A tyrosine stands out from a helix of the target, offering a broad ring to pack against and a hydroxyl for hydrogen bonds. The target is an RNA polymerase sigma-70 region 2 domain-containing protein from Paenibacillus, and its partner is a 66-residue minibinder. All structures and binding outcomes here are computed, and none has been measured.

Target sequence: MESRRLLRIEIWVFGTPLSLITLFYSFIFRKDRENMPDPLSRTSASTAGFAEYIEKYSGNIYTLSRLLLGQGAEAEEAAVKSFTELYEPYLRTGCDAQSFSLQCYRECIRHCSLIVQGRKSRIPACLSWEDQLVHALRYGLRLSLTDIGLILRKSLPELKAQIRQMREQLAAHEAAMPTASLSVG

Starting binder: SVKEEFLKKSVEGYIEAFDAGDYKKASVLGKYYLIYKYDVPKDKEVAIQELRDVGANDVADLLKKM

Structure prediction before any mutation:
């Protein structure tokens, strides 16, 4: 029941046609079920270690950028820049896998936010930017509420309230513009 | 396989470009690593030329064989 509405969300997201968003959800939902790695003890920084983090986390970071910006050059740029910004800090101090992945999500969101702010044309969206972030992290990447709270620096009660309000808004939008599409997962 | 070698060389080149301060080359190598790892549609001849334009000829040669 609820997965039907999630798969057929026809909303405008910052100039991205809703049909592209639906297509990306279908693609992403089937491919990107990577769990975040367990926290590790602090390790010495190395070029090989950074390459391993790219291999581990690039899928989730690229998926996030595509969910927020749509598939294309902007999403590619945001994902690459997320790792680019972390290379020198990583070499200088190192970090465990949890800290690295947390910083990657935050950098990706920052780059995506800058790209969206620079767009000249704005199509009204059903969800605010902040709600689009939560939607992508929760339903696109299927991250835990705890992890989303760490990424967005939100308390669990704030996040739960935001999700409830977001679901109500999406349900009201669908009722006003019903679609006949049904997805069985 | 040739694809596995392409992906490996792309990551290695990405890191080498950072160490050399060549951030444009790093950006292009990172871009095509993502495109080919996740099977994103892309004009192959455009990708080869962009890799050559930034001096990533070994990676471009591997892509040509794919």
């Amino acid at each position: 029941m609820e997965s039907r509405r999630l798969l057929r969300i026809e909303i405008w997201v910052f100039g991205t046609p809703l049909s592209l968003i639906t297509l990306f959800y279908s693609f992403i939902f089937r491919k990107d079920r990577e769990n975040m790695p367990d926290p590790l003890s602090r390790t010495s920084a190395s070029t090989a270690g950074f390459a391993e983090y790219i291999e581990k986390y690039s899928g989730n970071i690229y998926t996030l950028s595509r969910l927020l910006l749509g598939q294309g050059a902007e999403a590619e740029e945001a994902a690459v820049k997320s790792f680019t910004e972390l290379y020198e800090p990583y070499l200088r101090t190192g970090c465990d896998a949890q800290s690295f992945s947390l910083q990657c999500y935050r950098e990706c969101i920052r780059h995506c936010s800058l790209i969206v702010q620079g767009r000249k044309s704005r199509i009204p969206a059903c969800l605010s930017w902040e709600d689009q972030l939560v939607h992508a992290l929760r339903y696109g990447l299927r991250l835990s509420l705890t992890d989303i709270g760490l990424i967005l620096r939100k308390s669990l009660p704030e996040l739960k309230a935001q999700i409830r309000q977001m679901r109500e808004q999406l349900a009201a939008h669908e009722a006003a513009m019903p679609t006949a599409s049904l997805s069985v997962g | 396989s040739v694809k596995e070698e392409f992906l490996k060389k792309s990551v290695e080149g990405y890191i080498e470009a950072f160490d050399a301060g060549d951030y444009k080359k790093a950006s292009v190598l990172g871009k095509y690593y993502l495109i080919y790892k996740y099977d994103v549609p892309k004009d192959k001849e455009v990708a080869i030329q962009e890799l050559r334009d930034v001096g990533a000829n070994d990676v471009a040669d591997l892509l040509k064989k794919m």

The binder's first helix lies against target residues including Ala51, Ile54 and Tyr87, while its second helix and the following loop meet that prominent tyrosine, Tyr62. Each mutant is made from, and compared with, the template, meaning the best binder so far.

The first mutant combines Tyr14→Pro and Lys31→Leu, and predicted binding worsens greatly. Binder Tyr14 originally rests against target Ile54, while binder Lys31 only grazes target Glu76 and Val80. The mutant cannot be placed reliably. Proline probably disturbs the first helix, although the two changes are not tested separately.

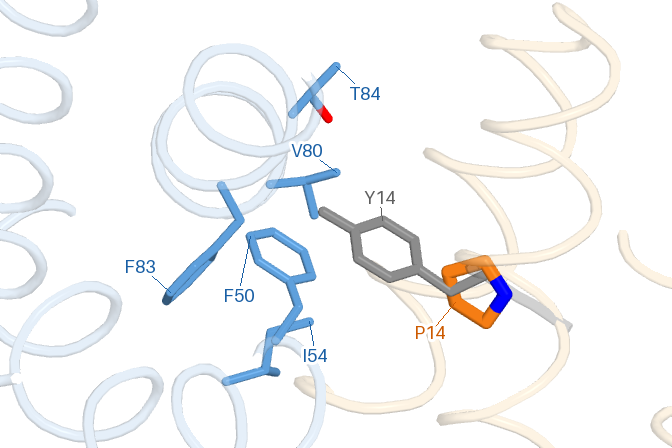
Tyr14→Pro overlaid on the template's pose near target Ile54 and Thr84, with the old side chain gray, the new one orange and target residues blue. Only one of the repeated predictions is pictured each time, with dashes for its possible hydrogen bonds; only those that persist from model to model count as bonds in the text.

Adding Val40→Trp to the binder should make binding weaker. The valine sits in the loop against target Tyr62, and with tryptophan no dependable arrangement emerges. The double ring may be too bulky here, and valine stays.

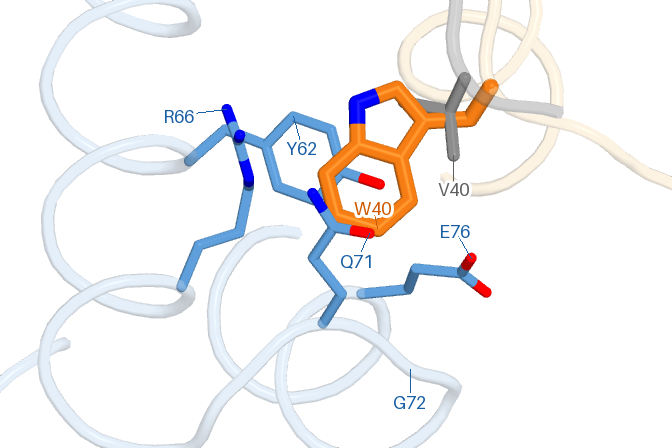
Val40→Trp beside target Tyr62, Arg66 and Gln71.

With Leu34→His in place, the binder appears to fall far short of the template in predicted binding. The leucine reaches from the second helix to target Tyr62. The mutant's placement is uncertain, but a polar ring plausibly makes a poor substitute in this hydrophobic contact.

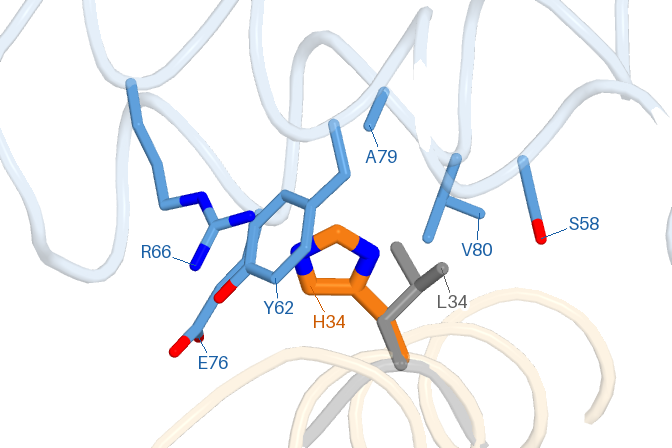
Leu34→His overlaid on the template's pose near target Ser58, Tyr62 and Ala79.

Following Tyr38→Lys, the binder is expected to hold the target more weakly. This second-helix tyrosine lies across target Ser58, Gly59 and Tyr62, hydrogen bonding to Ser58 and the Gly59 backbone. The mutant yields no trustworthy complex, perhaps because a long, charged chain suits this surface poorly. The starting binder remains the template.

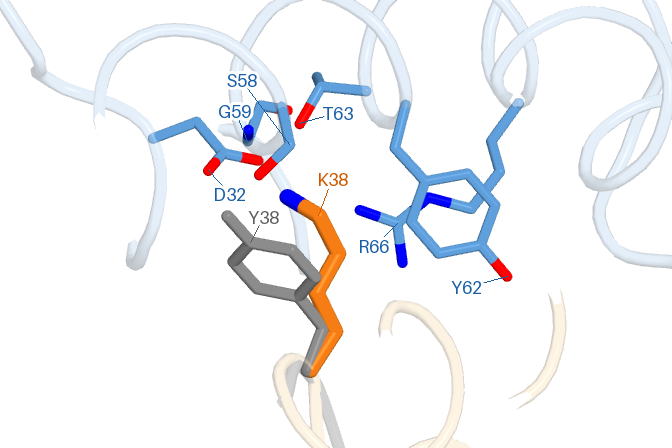
Tyr38→Lys overlaid on the template's pose near target Ser58, Gly59 and Tyr62.

The next change is Ile15→Leu, and predicted binding improves greatly. Both isomers reach from the first helix to target Thr47, Phe50, Ala51 and Tyr87, while binder Phe18 gains a contact with target Glu88. Leucine generally favors helices and may fit better in this setting, but the contacts hardly explain so large a gain. This mutant becomes the template.

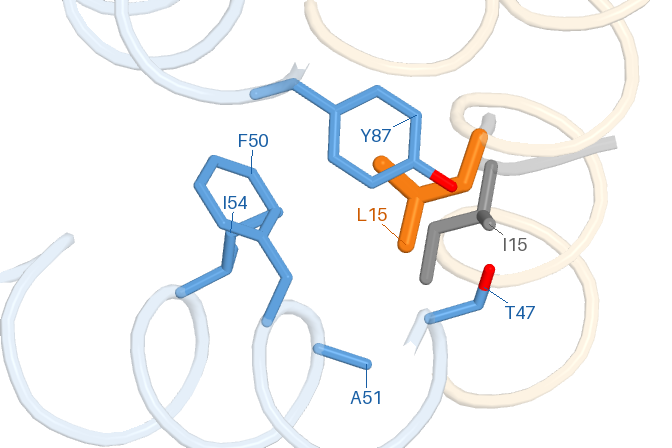
Ile15→Leu among target Thr47, Phe50, Ala51 and Tyr87.

Adding Ile35→His should weaken binding. On the second helix, histidine keeps isoleucine's contact with target Glu76 and adds a hydrogen bond to it. Such a bond may not repay the cost of stripping water from both partners. Isoleucine is retained.

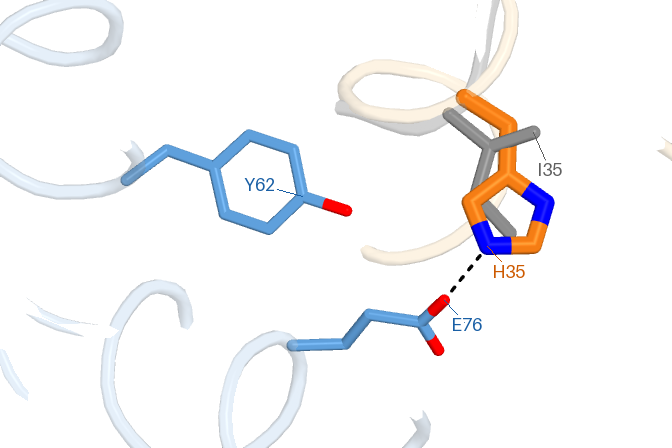
Ile35→His beside target Tyr62 and Glu76.

With Gly30→Leu in place, the binder is predicted to outbind the template. Glycine barely reaches target Val80, whereas leucine bridges target Ile54 and Val80. Filling this hydrophobic gap, and perhaps steadying the second helix, seems to outweigh lost packing between binder Asp19 and target Tyr87. The change is carried forward.

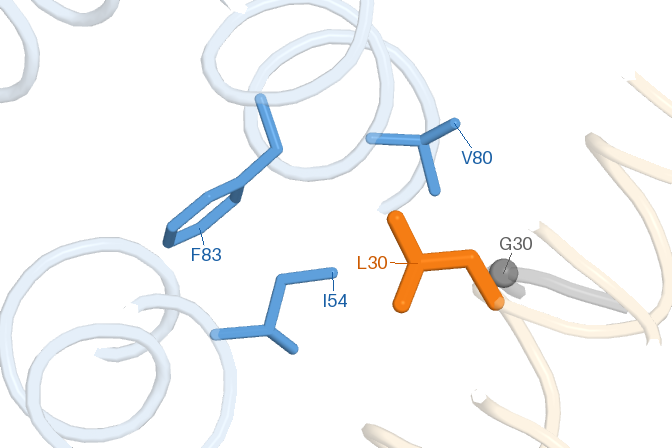
Gly30→Leu facing target Ile54, Val80 and Phe83.

Following Val11→Ile and Leu34→Arg, modelled binding is much weaker. In the template, Val11 on the first helix touches target Ala51 and Ile54, and Leu34 meets target Tyr62. The mutant has no convincing placement. Arginine is the likelier cause, given the histidine result at that position, but the extra bulk at binder position 11 could contribute.

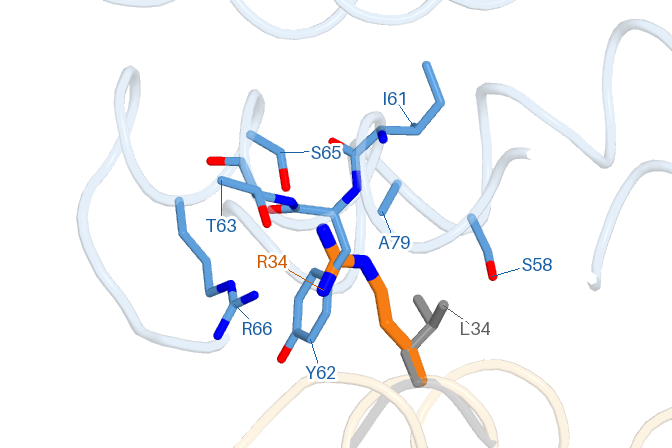
Leu34→Arg overlaid on the template's pose near target Ser58, Tyr62 and Arg66.

For Ile35→Glu, predicted binding holds about level. Isoleucine now only brushes target Tyr62 and Glu76, and glutamate presses against Glu76, bringing two negative charges together. Elsewhere, binder Asp19 regains packing with target Tyr87, and target Tyr62 trades its contact with binder Val40 for packing and a hydrogen bond with binder Asp39. These shifts may cancel out, and the template is unchanged.

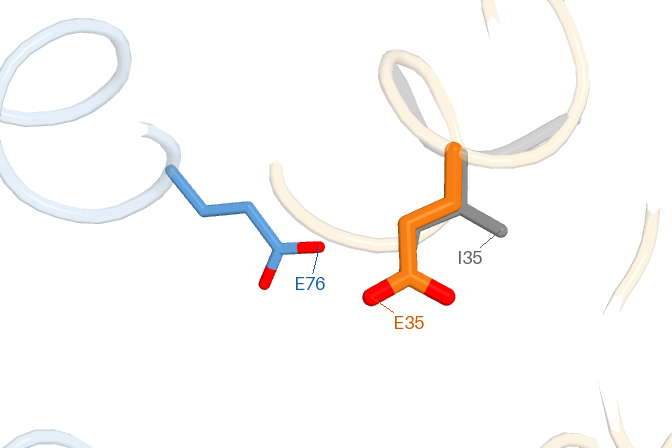
Ile35→Glu beside target Glu76, with the template overlaid on the mutant's pose.

Adding Leu30→Tyr and Leu34→Ile should make binding far weaker. The template's Leu30 meets target Ile54 and Val80, and its Leu34 meets target Tyr62, but the mutant's contacts cannot be read with confidence. Tyrosine's bulk, isoleucine's branching near the backbone, or both could spoil the fit.

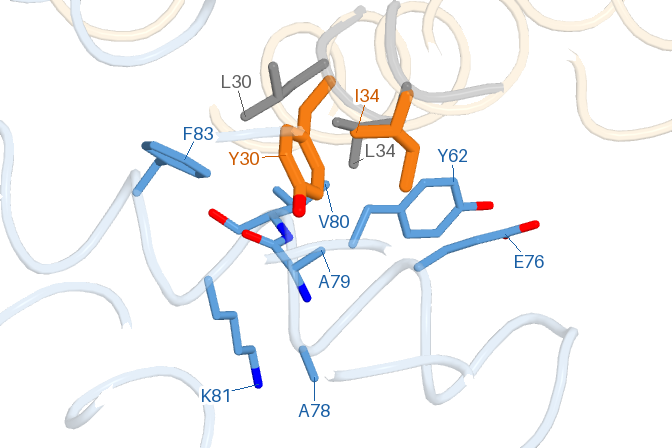
Leu30→Tyr and Leu34→Ile overlaid on the template's pose near target Tyr62, Val80 and Phe83.

With Leu30→Trp in place, the binder is predicted to underperform the template by a wide margin. No reliable complex remains to inspect. The space leucine occupies between target Ile54 and Val80 is probably too tight for a large, rigid ring.

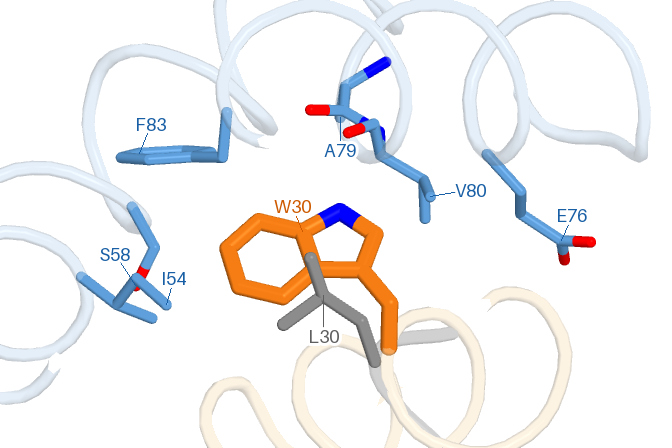
Leu30→Trp overlaid on the template's pose near target Ile54, Val80 and Phe83.

Following Leu30→Met, the binder is expected to bind more weakly. Methionine keeps the contacts with target Ile54 and Val80 and also reaches Phe83, so the contacts do not explain the decline. Holding its flexible chain still may carry a cost. The template stays as it is.

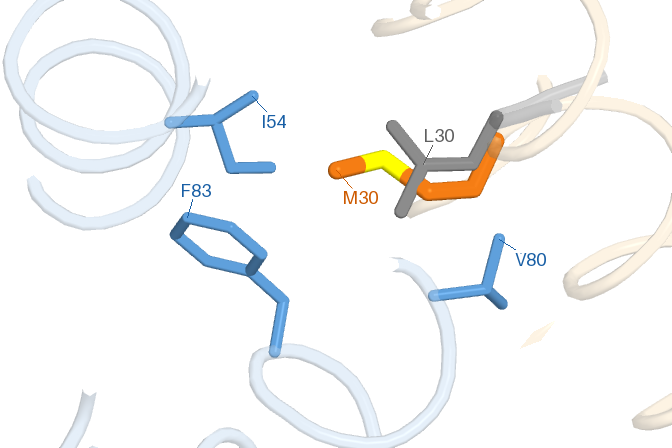
Leu30→Met facing target Ile54, Val80 and Phe83.

When Leu30→Met is paired with Tyr38→Ser, predicted binding improves. Methionine again reaches target Phe83. Serine keeps a contact with target Tyr62 but gives up tyrosine's packing and hydrogen bonds at Ser58 and Gly59. Meanwhile, binder Leu34 gains target Ser58 and Val80, and binder Val40 gains target Arg66. Since methionine alone is unfavorable, the gain points to serine, at least in this pairing. Its small size may let its neighbors settle closer. Both changes enter the template.

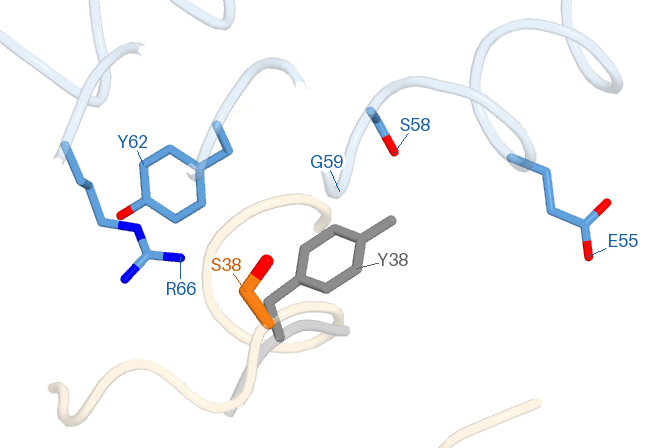
Tyr38→Ser beside target Ser58, Gly59 and Tyr62.

Adding Phe18→Leu should make binding tighter. This first-helix phenylalanine touches target Thr84, Tyr87 and Glu88, whereas leucine touches only Tyr87, and binder Leu34 also loses target Val80. Lost contacts do not explain a gain, though the smaller side chain may seat the helix more comfortably. The template takes on this change.

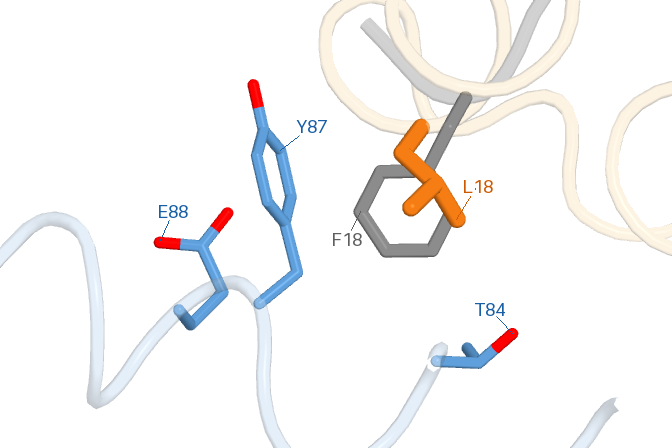
Phe18→Leu beside target Thr84, Tyr87 and Glu88.

With Lys37→Arg in place, the binder appears to match the template in predicted binding. From the second helix, either side chain hydrogen bonds to target Ser58 and the backbone of target Glu55. The two long, positive donors seem interchangeable here, and lysine stays.

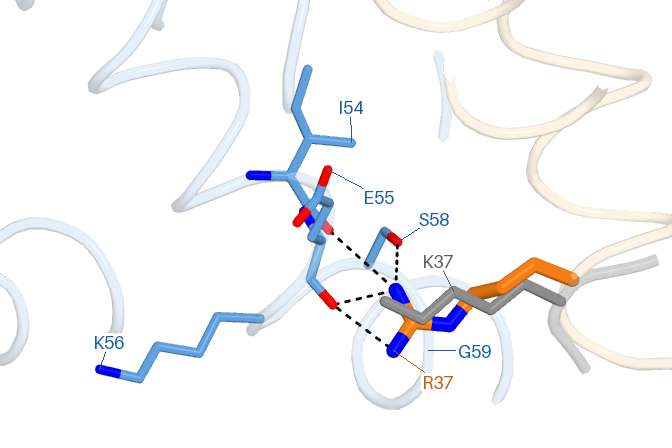
Lys37→Arg beside target Glu55 and Ser58.

Following Val40→Lys, computed binding is weaker. Valine nestles against target Tyr62, Arg66 and Gln71, while lysine merely skims Arg66. Lost packing probably matters, as may placing a positive charge near arginine. Valine is kept.

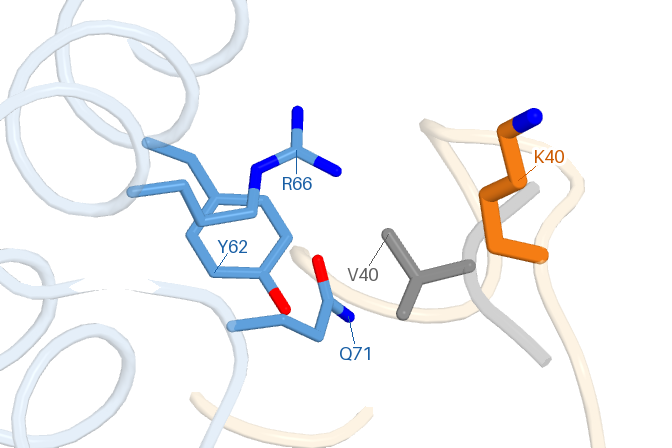
Val40→Lys near target Tyr62, Arg66 and Gln71.

For Leu15→Ile together with Val40→Thr, predicted binding is about the same. Isoleucine touches the same target residues as leucine. Threonine loses valine's contact with target Tyr62, keeps Gln71 and hydrogen bonds to Arg66, while binder Leu18 gains target Thr84. Given leucine's large earlier advantage, either threonine compensates or binder position 15 matters less in this template. Neither change is adopted.

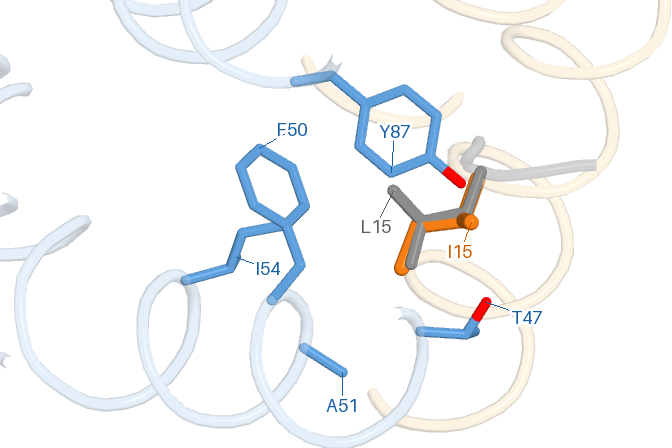
Leu15→Ile among target Thr47, Phe50, Ala51 and Tyr87.

The best design overall carries Ile15→Leu, Phe18→Leu, Gly30→Met and Tyr38→Ser. It ranks far above the start in predicted binding, and its interface is modelled with confidence.

Its sequence: SVKEEFLKKSVEGYLEALDAGDYKKASVLMKYYLIYKSDVPKDKEVAIQELRDVGANDVADLLKKM

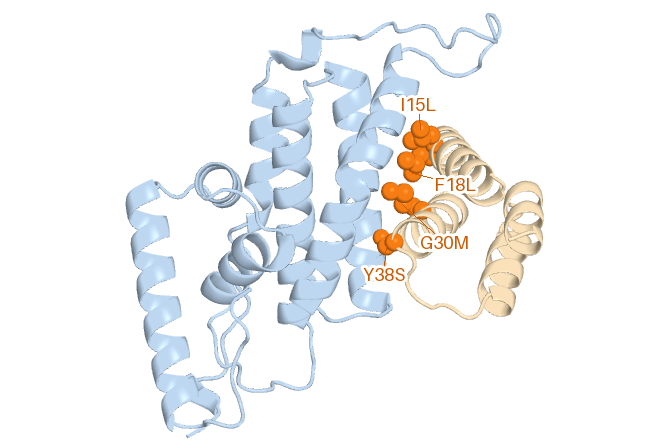
The whole complex, with the target pale blue, the binder pale orange and side chains that differ from the start as orange spheres.

Against this target, the predictions favor two helices bearing medium-sized hydrophobic side chains. On the first, binder Leu15 meets target Phe50, Ala51 and Tyr87, and leucine is preferred to phenylalanine at binder position 18. Binder Val11 and Tyr14 cover target Ile54, while binder Tyr14 and Asp19 hydrogen bond to target Thr84 and Tyr87, respectively.

On the second helix, the predictions favor a nonaromatic hydrophobe at binder position 30, between target Ile54 and Val80. Leucine beats methionine alongside binder Tyr38 but is untested with Ser38. Around target Ser58 and Tyr62, the favored binder has leucine at 34, a long positive donor at 37, a small serine at 38 and a compact residue such as valine at 40.

The binder choices to avoid, by these predictions, are large rings at 30 or 40, histidine at 34 or 35, lysine at 38 or 40, and probably arginine at 34 or proline within the first helix.